# Antibody substitutions against a phage tail protein

The target was a phage tail protein: MALTEQERAVLLARLDEAREALHQMELGRAEISLSYNGESVTYAAANIGALRQYVRDLEAKLGLRRFARARSRGVIFG

The starting antibody Fv, numbered sequentially along each chain, was: VH: EVKLEESGGGLVQPGGSMKLSCVASGFSISKYDMNWVRQSPEKGLDWVAEILTKKLKLVTHYAESVKGRFTISRDDSKNSVYLQMNNLRPEDTGIYYCTPLNIDDDYWGQGTLVTVSA VL: DVVMTQTPLSLPVSLGDQASISCRSSQSVEDFQGFNSLHWFLQKPGQSPKLLIYKVSNRYSGVPERFSGSGSGTDFTLKISRVEAEDLGVYFCSQHSLASITFGGGTKLEIK

Computed backbone of the complex, before any changes:
Amino acid sequence: MALTEQERAVLLARLDEAREALHQMELGRAEISLSYNGESVTYAAANIGALRQYVRDLEAKLGLRRFARARSRGVIFG
Amino acid sequence: EVKLEESGGGLVQPGGSMKLSCVASGFSISKYDMNWVRQSPEKGLDWVAEILTKKLKLVTHYAESVKGRFTISRDDSKNSVYLQMNNLRPEDTGIYYCTPLNIDDDYWGQGTLVTVSA
Amino acid sequence: DVVMTQTPLSLPVSLGDQASISCRSSQSVEDFQGFNSLHWFLQKPGQSPKLLIYKVSNRYSGVPERFSGSGSGTDFTLKISRVEAEDLGVYFCSQHSLASITFGGGTKLEIK
């Protein structure tokens, strides 16, 4: 198994945080800072693509992108 | 002045229980994931457990050597982190540190000694 | 788990010597953003560990320029260009990824 239960729980929490951050920026918030690995990363218009990629990477590690035809499933998780 | 102060260590027999506390002052723990790290001569530094922020739903994770026996918790209103240790073993002996393990804010307590001996 | 292997276990030096400490990881320590989450700590006698170098090569606040870190992949090195008495102690490397945090076994820097 590629992920333990503990690793999956951490990744799900980080995915929820990242999805909410992206949503807030789409609603017009100028900057959002996220923290992981003991580091704070600030996202703004200039680097929002990095946040989108981060969300995609988390989804891929969790196996959520592969069969994400139903967007409501992603919302339920996030 | 930033300070982390661990307490609650002492001598305990194998199979016993003990609860460690860590109180922070000079900063709010609410913004940090918080960790327990232990140190012994035989094993060096050994990560024990982490509890994420309330924003990250207080998710916990543990080293395999302590999973099922130890429980980390936090009370942000008291600026405190706890480690409940059950079914203690001699290999759990060491100095226990409380720290965010944060590269922006490198805060460590002085540690509290836990000795598990028959 | 990621195993961190440090060498040497003990490093006797004379003051003013250059010192070099090796840390090898059993697998990549690269995070989602492409940075190696490999850090170095110094524990002086009677003290808790203190961060020295973070993300391979960045000195933490207040750390003298004689300390430098380098490496990539799974092989990392900490160098001290001219050892001073205050540098004595035990050096630990660590990796902080996902839900896995592991430390090297330590290298004791001591005067011969």
């Amino acid at each position: 198994m590629a992920l333990t239960e503990q690793e999956r729980a951490v990744l799900l929490a980080r995915l929820d945080e990242a999805r909410e951050a992206l949503h807030q920026m789409e609603l017009g918030r100028a900057e959002i800072s996220l923290s992981y690995n003991g580091e704070s990363v600030t996202y703004a218009a200039a680097n929002i693509g990095a946040l989108r990629q981060y969300v995609r990477d988390l989804e891929a590690k969790l196996g959520l992108r592969r069969f994400a035809r139903a967007r409501s499933r992603g919302v339920i998780f996030g | 002045e930033v300070k982390l102060e661990e307490s609650g260590g002492g001598l305990v027999q194998p199979g016993g229980s003990m609860k460690l506390s860590c109180v922070a002052s000079g900063f709010s723990i609410s913004k940090y994931d918080m960790n327990w790290v232990r140190q012994s001569p035989e094993k060096g530094l050994d990560w024990v457990a982490e509890i994420l922020t309330k924003k990250l739903k207080l998710v916990t994770h543990y080293a395999e050597s302590v999973k099922g026996r130890f429980t980390i918790s936090r009370d942000d209103s008291k600026n405190s982190v706890y480690l409940q240790m059950n079914n203690l073993r001699p290999e759990d002996t060491g100095i226990y540190y409380c720290t965010p393990l944060n590269i922006d804010d490198d805060y460590w307590g002085q540690g509290t000694l836990v000795t598990v001996s028959a | 788990d990621v195993v961190m292997t440090q060498t040497p276990l003990s490093l006797p030096v004379s003051l003013g010597d250059q010192a070099s400490i090796s840390c090898r990881s059993s697998q990549s320590v690269e995070d989602f953003q492409g940075f190696n989450s490999l850090h170095w700590f110094l524990q002086k006698p009677g003290q808790s560990p203190k961060l020295l170098i973070y993300k391979v090569s960045n000195r933490y606040s207040g750390v003298p320029e004689r300390f430098s870190g380098s490496g990539s992949g799974t092989d990392f090195t900490l160098k001290i260009s001219r050892v001073e008495a205050e540098d004595l102690g035990v050096y630990f490397c660590s990796q902080h990824s996902l839900a896995s945090i592991t430390f090297g076994g330590g290298t004791k820097l001591e005067i011969k």

All structures and binding effects below came from prediction, with none measured in a laboratory.

## Candidate 1

Heavy-chain I103L + light-chain K55V scored below the starting design, which remained the current lead. I103, in CDR-H3, had packed against target E39 and shared a backbone hydrogen bond with G38. K55, in CDR-L2, had formed a salt bridge with E39. Valine cannot replace that charge, a plausible cost, but the candidate's placement was too uncertain to establish new contacts.

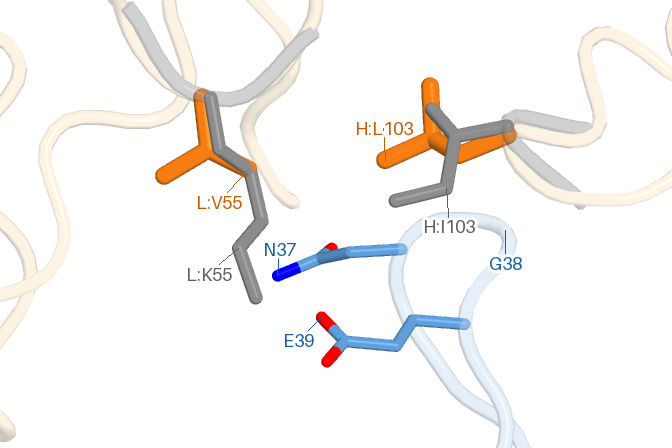
Heavy-chain I103L + light-chain K55V overlaid on the earlier pose near target N37, G38 and E39, with old side chains gray, new ones orange and target residues blue. These views use one predicted model apiece and draw its polar contacts as dashes; the discussion ignores those that don't recur across predictions.

## Candidate 2

Heavy-chain D33L + light-chain S97K was predicted to be harmful and was dropped. D33, in CDR-H1, had paired with target R14, while S97, in CDR-L3, only grazed N37. No reliable pose emerged, but leucine would leave that arginine without its acidic partner.

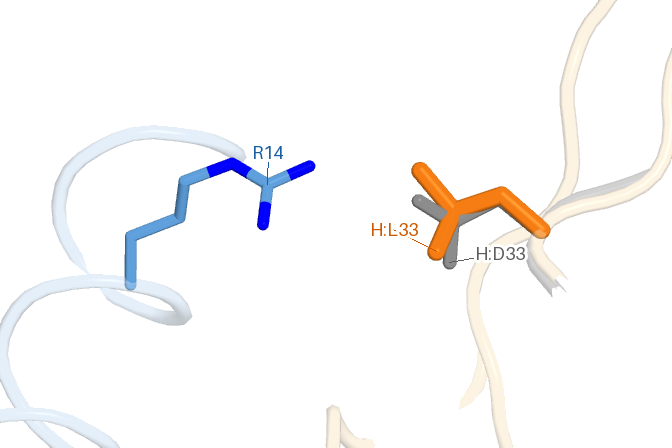
Heavy-chain D33L beside target R14, overlaid on the earlier pose.

## Candidate 3

Predicted affinity fell with heavy-chain K55R + L56E, so the lead stood. In CDR-H2, K55 had formed a salt bridge with target E17, and L56 had rested on the helix at A13, R14 and E17. Arginine kept the charge, whereas glutamate put an acid near E17 in place of a hydrophobic side chain. With the new pose unresolved, that mismatch was only a possible cause.

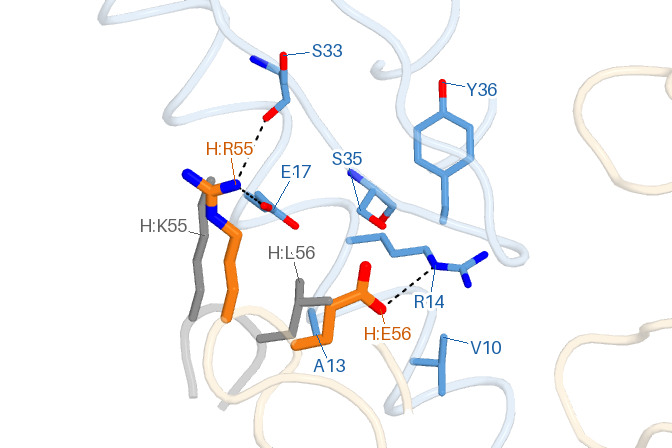
Heavy-chain K55R + L56E with target residues including A13, R14 and E17.

## Candidate 4

Heavy-chain L56V + K57Y was inferior to the current lead by the score. Valine has less reach than the leucine that had covered target A13, R14 and E17, and tyrosine lacks the charge that had paired K57 with target D16. Either could have mattered, and the model could not place the candidate reliably.

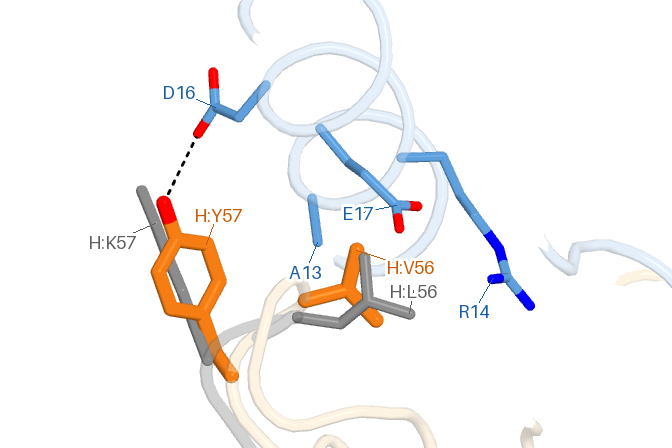
Heavy-chain L56V + K57Y near target A13, R14, D16 and E17.

## Candidate 5

Heavy-chain I103Y + light-chain H96Q was predicted to be deleterious and was discarded. H96, in CDR-L3, had only brushed target N37. The bond from I103 to target G38 used backbone atoms that tyrosine also has, but a bulky ring might have shifted the loop. The pose was too doubtful to tell.

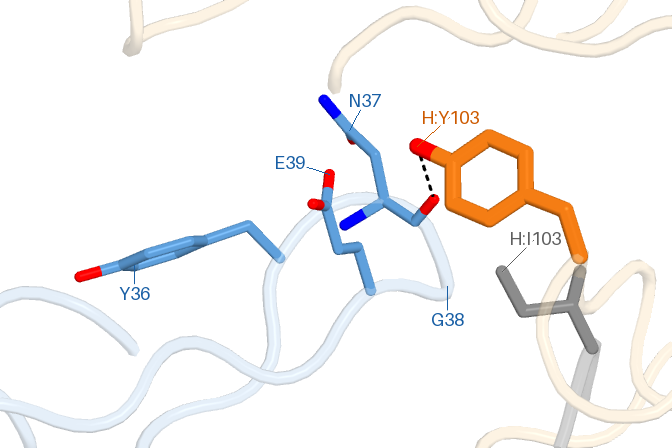
Heavy-chain I103Y near target Y36, N37, G38 and E39.

## Candidate 6

Heavy-chain I103V + light-chain L98F also scored below the lead. Valine shortened the side chain that had lain against target E39, and phenylalanine enlarged the CDR-L3 residue touching target L11. Both remained hydrophobic, so shape may have mattered, although no dependable structure showed how.

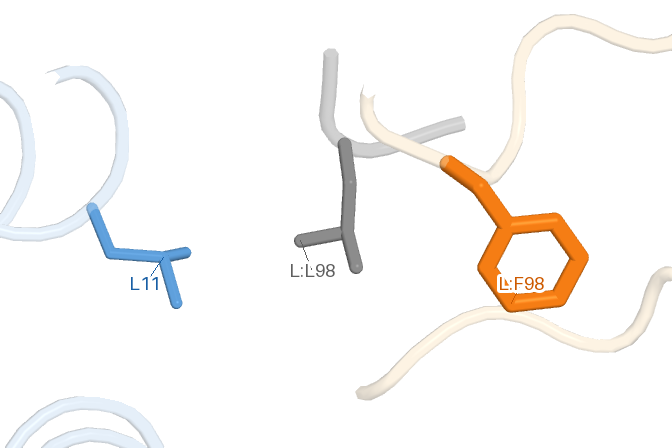
Light-chain L98F beside target L11, overlaid on the earlier pose.

## Candidate 7

With heavy-chain L56N + I103Q, predicted affinity fell and the lead was kept. Polar amides replaced the hydrophobic residues that had met the target's A13–E17 helical stretch and E39. Amides are costly to bury without hydrogen-bond partners, a possible explanation that the uncertain pose could not confirm.

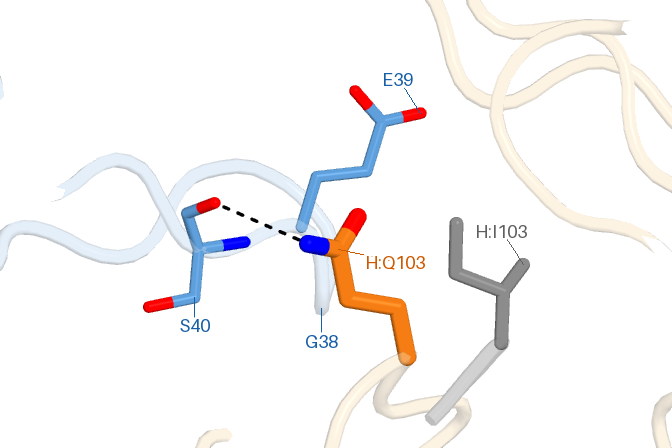
Heavy-chain I103Q near target G38, E39 and S40.

## Candidate 8

Heavy-chain D104N + light-chain L98I was predicted to be neutral, and it was not adopted. D104, in CDR-H3, had made only glancing contact with target G38, E39 and S40, while L98 had touched L11. Both substitutions roughly preserved size, which may explain the tolerance, though this pose was also unreliable.

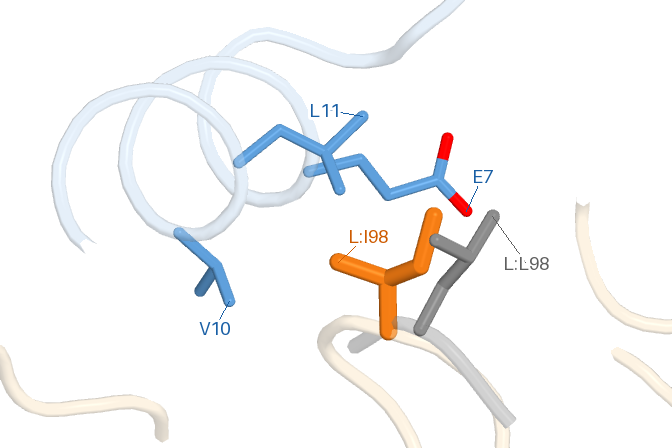
Light-chain L98I near target E7, V10 and L11.

## Candidate 9

Heavy-chain I103F + light-chain L98Y was inferior by the score and was set aside. Aromatic rings replaced the aliphatic side chains that had met target E39 and L11. Crowding was conceivable at either site, but the prediction did not settle on a pose.

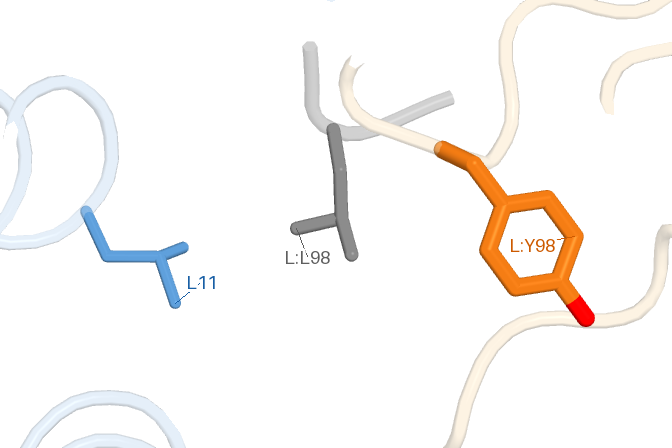
Light-chain L98Y beside target L11, overlaid on the earlier pose.

## Candidate 10

Light-chain F32V + K55Q was predicted to be harmful, leaving the lead unchanged. F32, in CDR-L1, had leaned on target helix residues Y54 and K61, and valine offers much less surface. Glutamine removed the charge facing target E39. The new contacts were uncertain, but both substitutions so far at light-chain 55 had neutralized it, and both came in lower-scoring pairs.

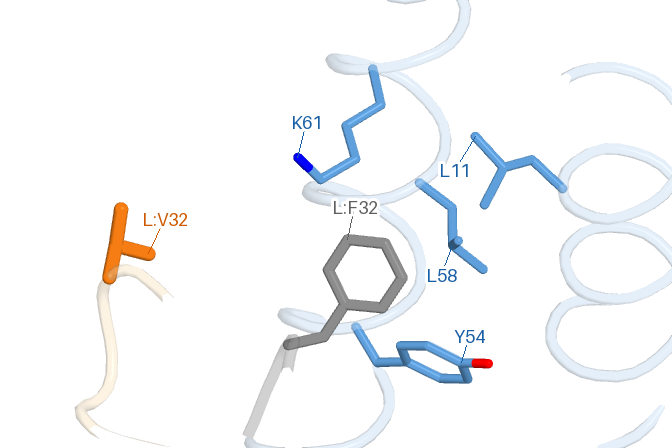
Light-chain F32V overlaid on the earlier pose near target L11, Y54, L58 and K61.

## Candidate 11

Predicted affinity fell for heavy-chain L52E + L56F, which was not kept. L52, in CDR-H2, had only skimmed target R14. Glutamate could in principle pair with that arginine, and phenylalanine could cover the helix as L56 had, but no trustworthy pose supported either idea. The contacts did not explain the result.

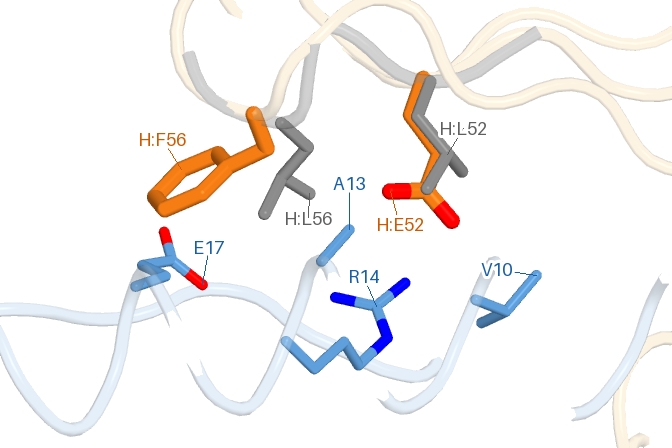
Heavy-chain L52E + L56F overlaid on the earlier pose near target V10, A13, R14 and E17.

## Candidate 12

Heavy-chain L56E + light-chain L98T scored below the current lead. The two leucines had lain along one target helix, L56 at A13, R14 and E17, and L98 at L11. The pose was again unresolved. Acidic, amide, smaller and aromatic replacements for L56 had now all appeared in lower-scoring pairs, suggesting that leucine's shape and hydrophobicity suited the site.

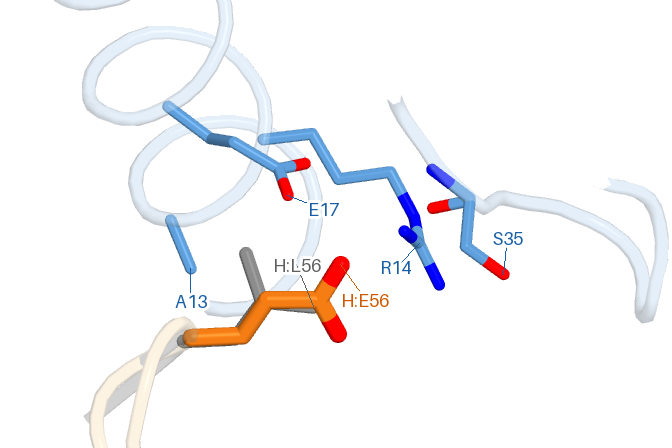
Heavy-chain L56E overlaid on the earlier pose near target A13, R14, E17 and S35.

## Candidate 13

Heavy-chain L52W + N102R was predicted to be deleterious, so the starting design still led. N102, in CDR-H3, had sat against target G38 and hydrogen-bonded to its backbone. Arginine may have been too long for that close approach, or tryptophan too large near target R14. Neither could be checked without a credible pose.

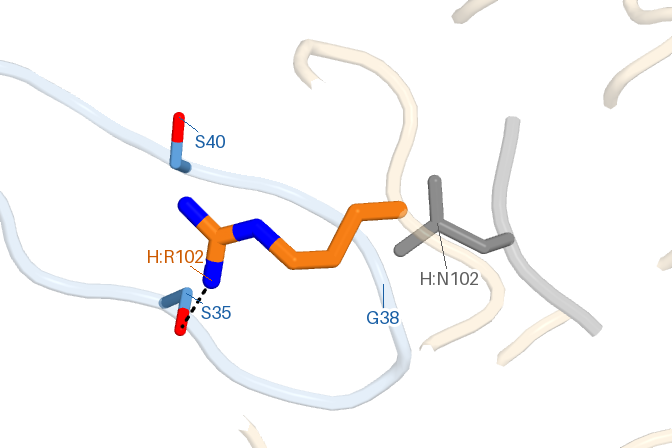
Heavy-chain N102R near target S35, G38 and S40.

## Candidate 14

Predicted affinity rose sharply with light-chain Q33M + S37F, which became the current lead. Both positions are in CDR-L1. Q33 had only grazed target Y36 and V41, whereas M33 packed against Y36, Y54 and D57. S37 had brushed target N37, whereas F37 lay against both Y36 and N37.

A flexible methionine and an aromatic ring suit exposed tyrosines, so the pair probably helped by covering the patch around target Y36. Neither was tried alone.

Other contacts shifted too. In the light chain, F32 traded target Y54 for D57, H96 gained a backbone hydrogen bond to N37, and L98 took over the E7 contact from A99. Heavy-chain K55 lost its salt bridge with target E17.

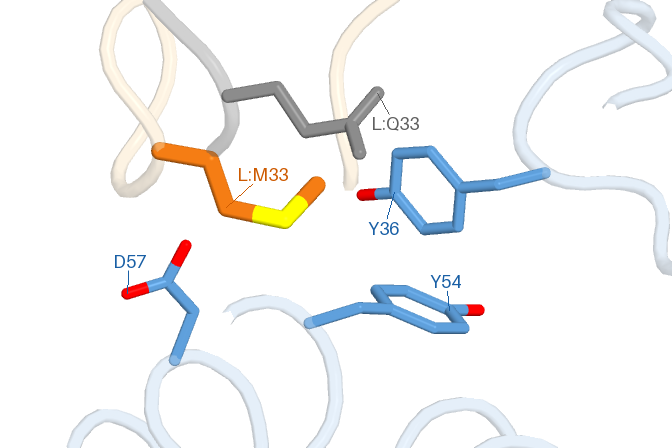
Light-chain Q33M near target Y36, Y54 and D57, with the old binder overlaid on the new pose.

## Candidate 15

Heavy-chain N102Y + light-chain L98Y scored far below the new lead and was dropped. N102 had hydrogen-bonded to the backbone of target G38, and L98 had fitted against target E7, V10 and L11. The candidate could not be placed with confidence. Larger residues at either position had also appeared in earlier lower-scoring pairs, hinting at limited room.

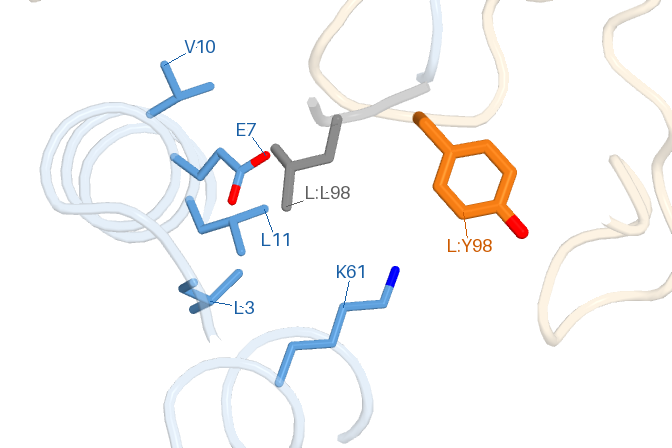
Light-chain L98Y with target residues including E7, V10 and L11.

## Candidate 16

Light-chain F35K + L98S, added to Q33M + S37F, was predicted to be beneficial and took the lead. F35, in CDR-L1, had made no consistent target contact, while K35 formed a salt bridge with target E39. S98 gave up leucine's contact with target V10, stayed against E7 and L11, and added a hydrogen bond to E7.

Light-chain F32 also reached target Y36, and F37 reached E39, while heavy-chain D104 lost a hydrogen bond to the S40 backbone. Giving two target glutamates new partners plausibly helped, but the shares could not be separated. Threonine at 98 had accompanied a lower score, although alongside heavy-chain L56E and on the starting design.

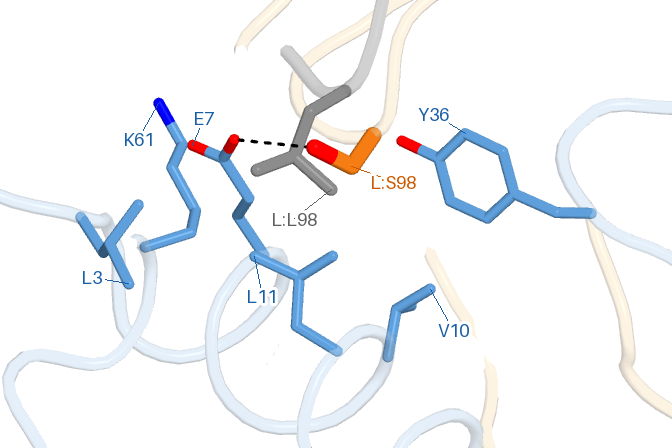
Light-chain L98S with target residues including E7, V10 and L11.

## The resulting design and what the target wants

The best design overall carried light-chain Q33M + F35K + S37F + L98S, with the heavy chain unchanged. It was far superior to the start by the score, and its interface was predicted with confidence.

Its sequence was: VH: EVKLEESGGGLVQPGGSMKLSCVASGFSISKYDMNWVRQSPEKGLDWVAEILTKKLKLVTHYAESVKGRFTISRDDSKNSVYLQMNNLRPEDTGIYYCTPLNIDDDYWGQGTLVTVSA VL: DVVMTQTPLSLPVSLGDQASISCRSSQSVEDFMGKNFLHWFLQKPGQSPKLLIYKVSNRYSGVPERFSGSGSGTDFTLKISRVEAEDLGVYFCSQHSSASITFGGGTKLEIK

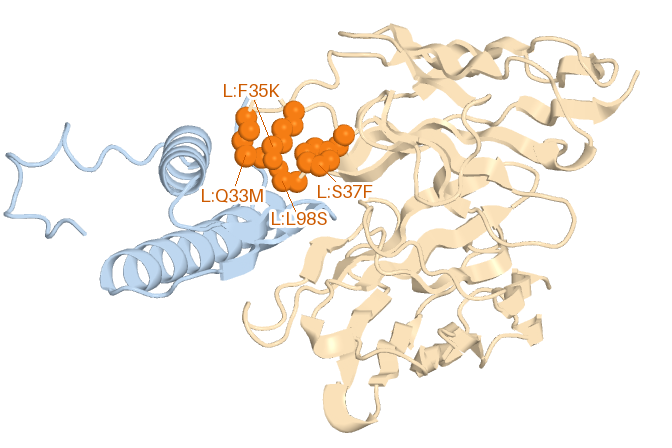
The final complex, with the target pale blue, the binder pale orange and side chains that differ from the start as orange spheres.

The predictions favored hydrophobic cover around target Y36 and the Y54–K61 helical stretch, supplied by light-chain F32, M33 and F37. They also favored positive charge facing target E39, from light-chain K35 and K55, and accommodated a small hydrogen-bond donor, light-chain S98, beside target E7.

Along the target's first helix, the favored design kept an acid, heavy-chain D33, opposite R14. Aliphatic heavy-chain L52, L56 and V59 covered the face from A9 to E17, and framework H61, Y62 and K67 met Q6. The target's N37–G38 loop was held through backbone hydrogen bonds from light-chain H96 and heavy-chain I103.

The predictions argued against neutralizing heavy-chain D33 or light-chain K55, replacing heavy-chain L56 or I103, shrinking light-chain F32, and adding bulk at heavy-chain 102 or light-chain 98. Because every substitution came in a pair, these cautions are inferences about individual positions.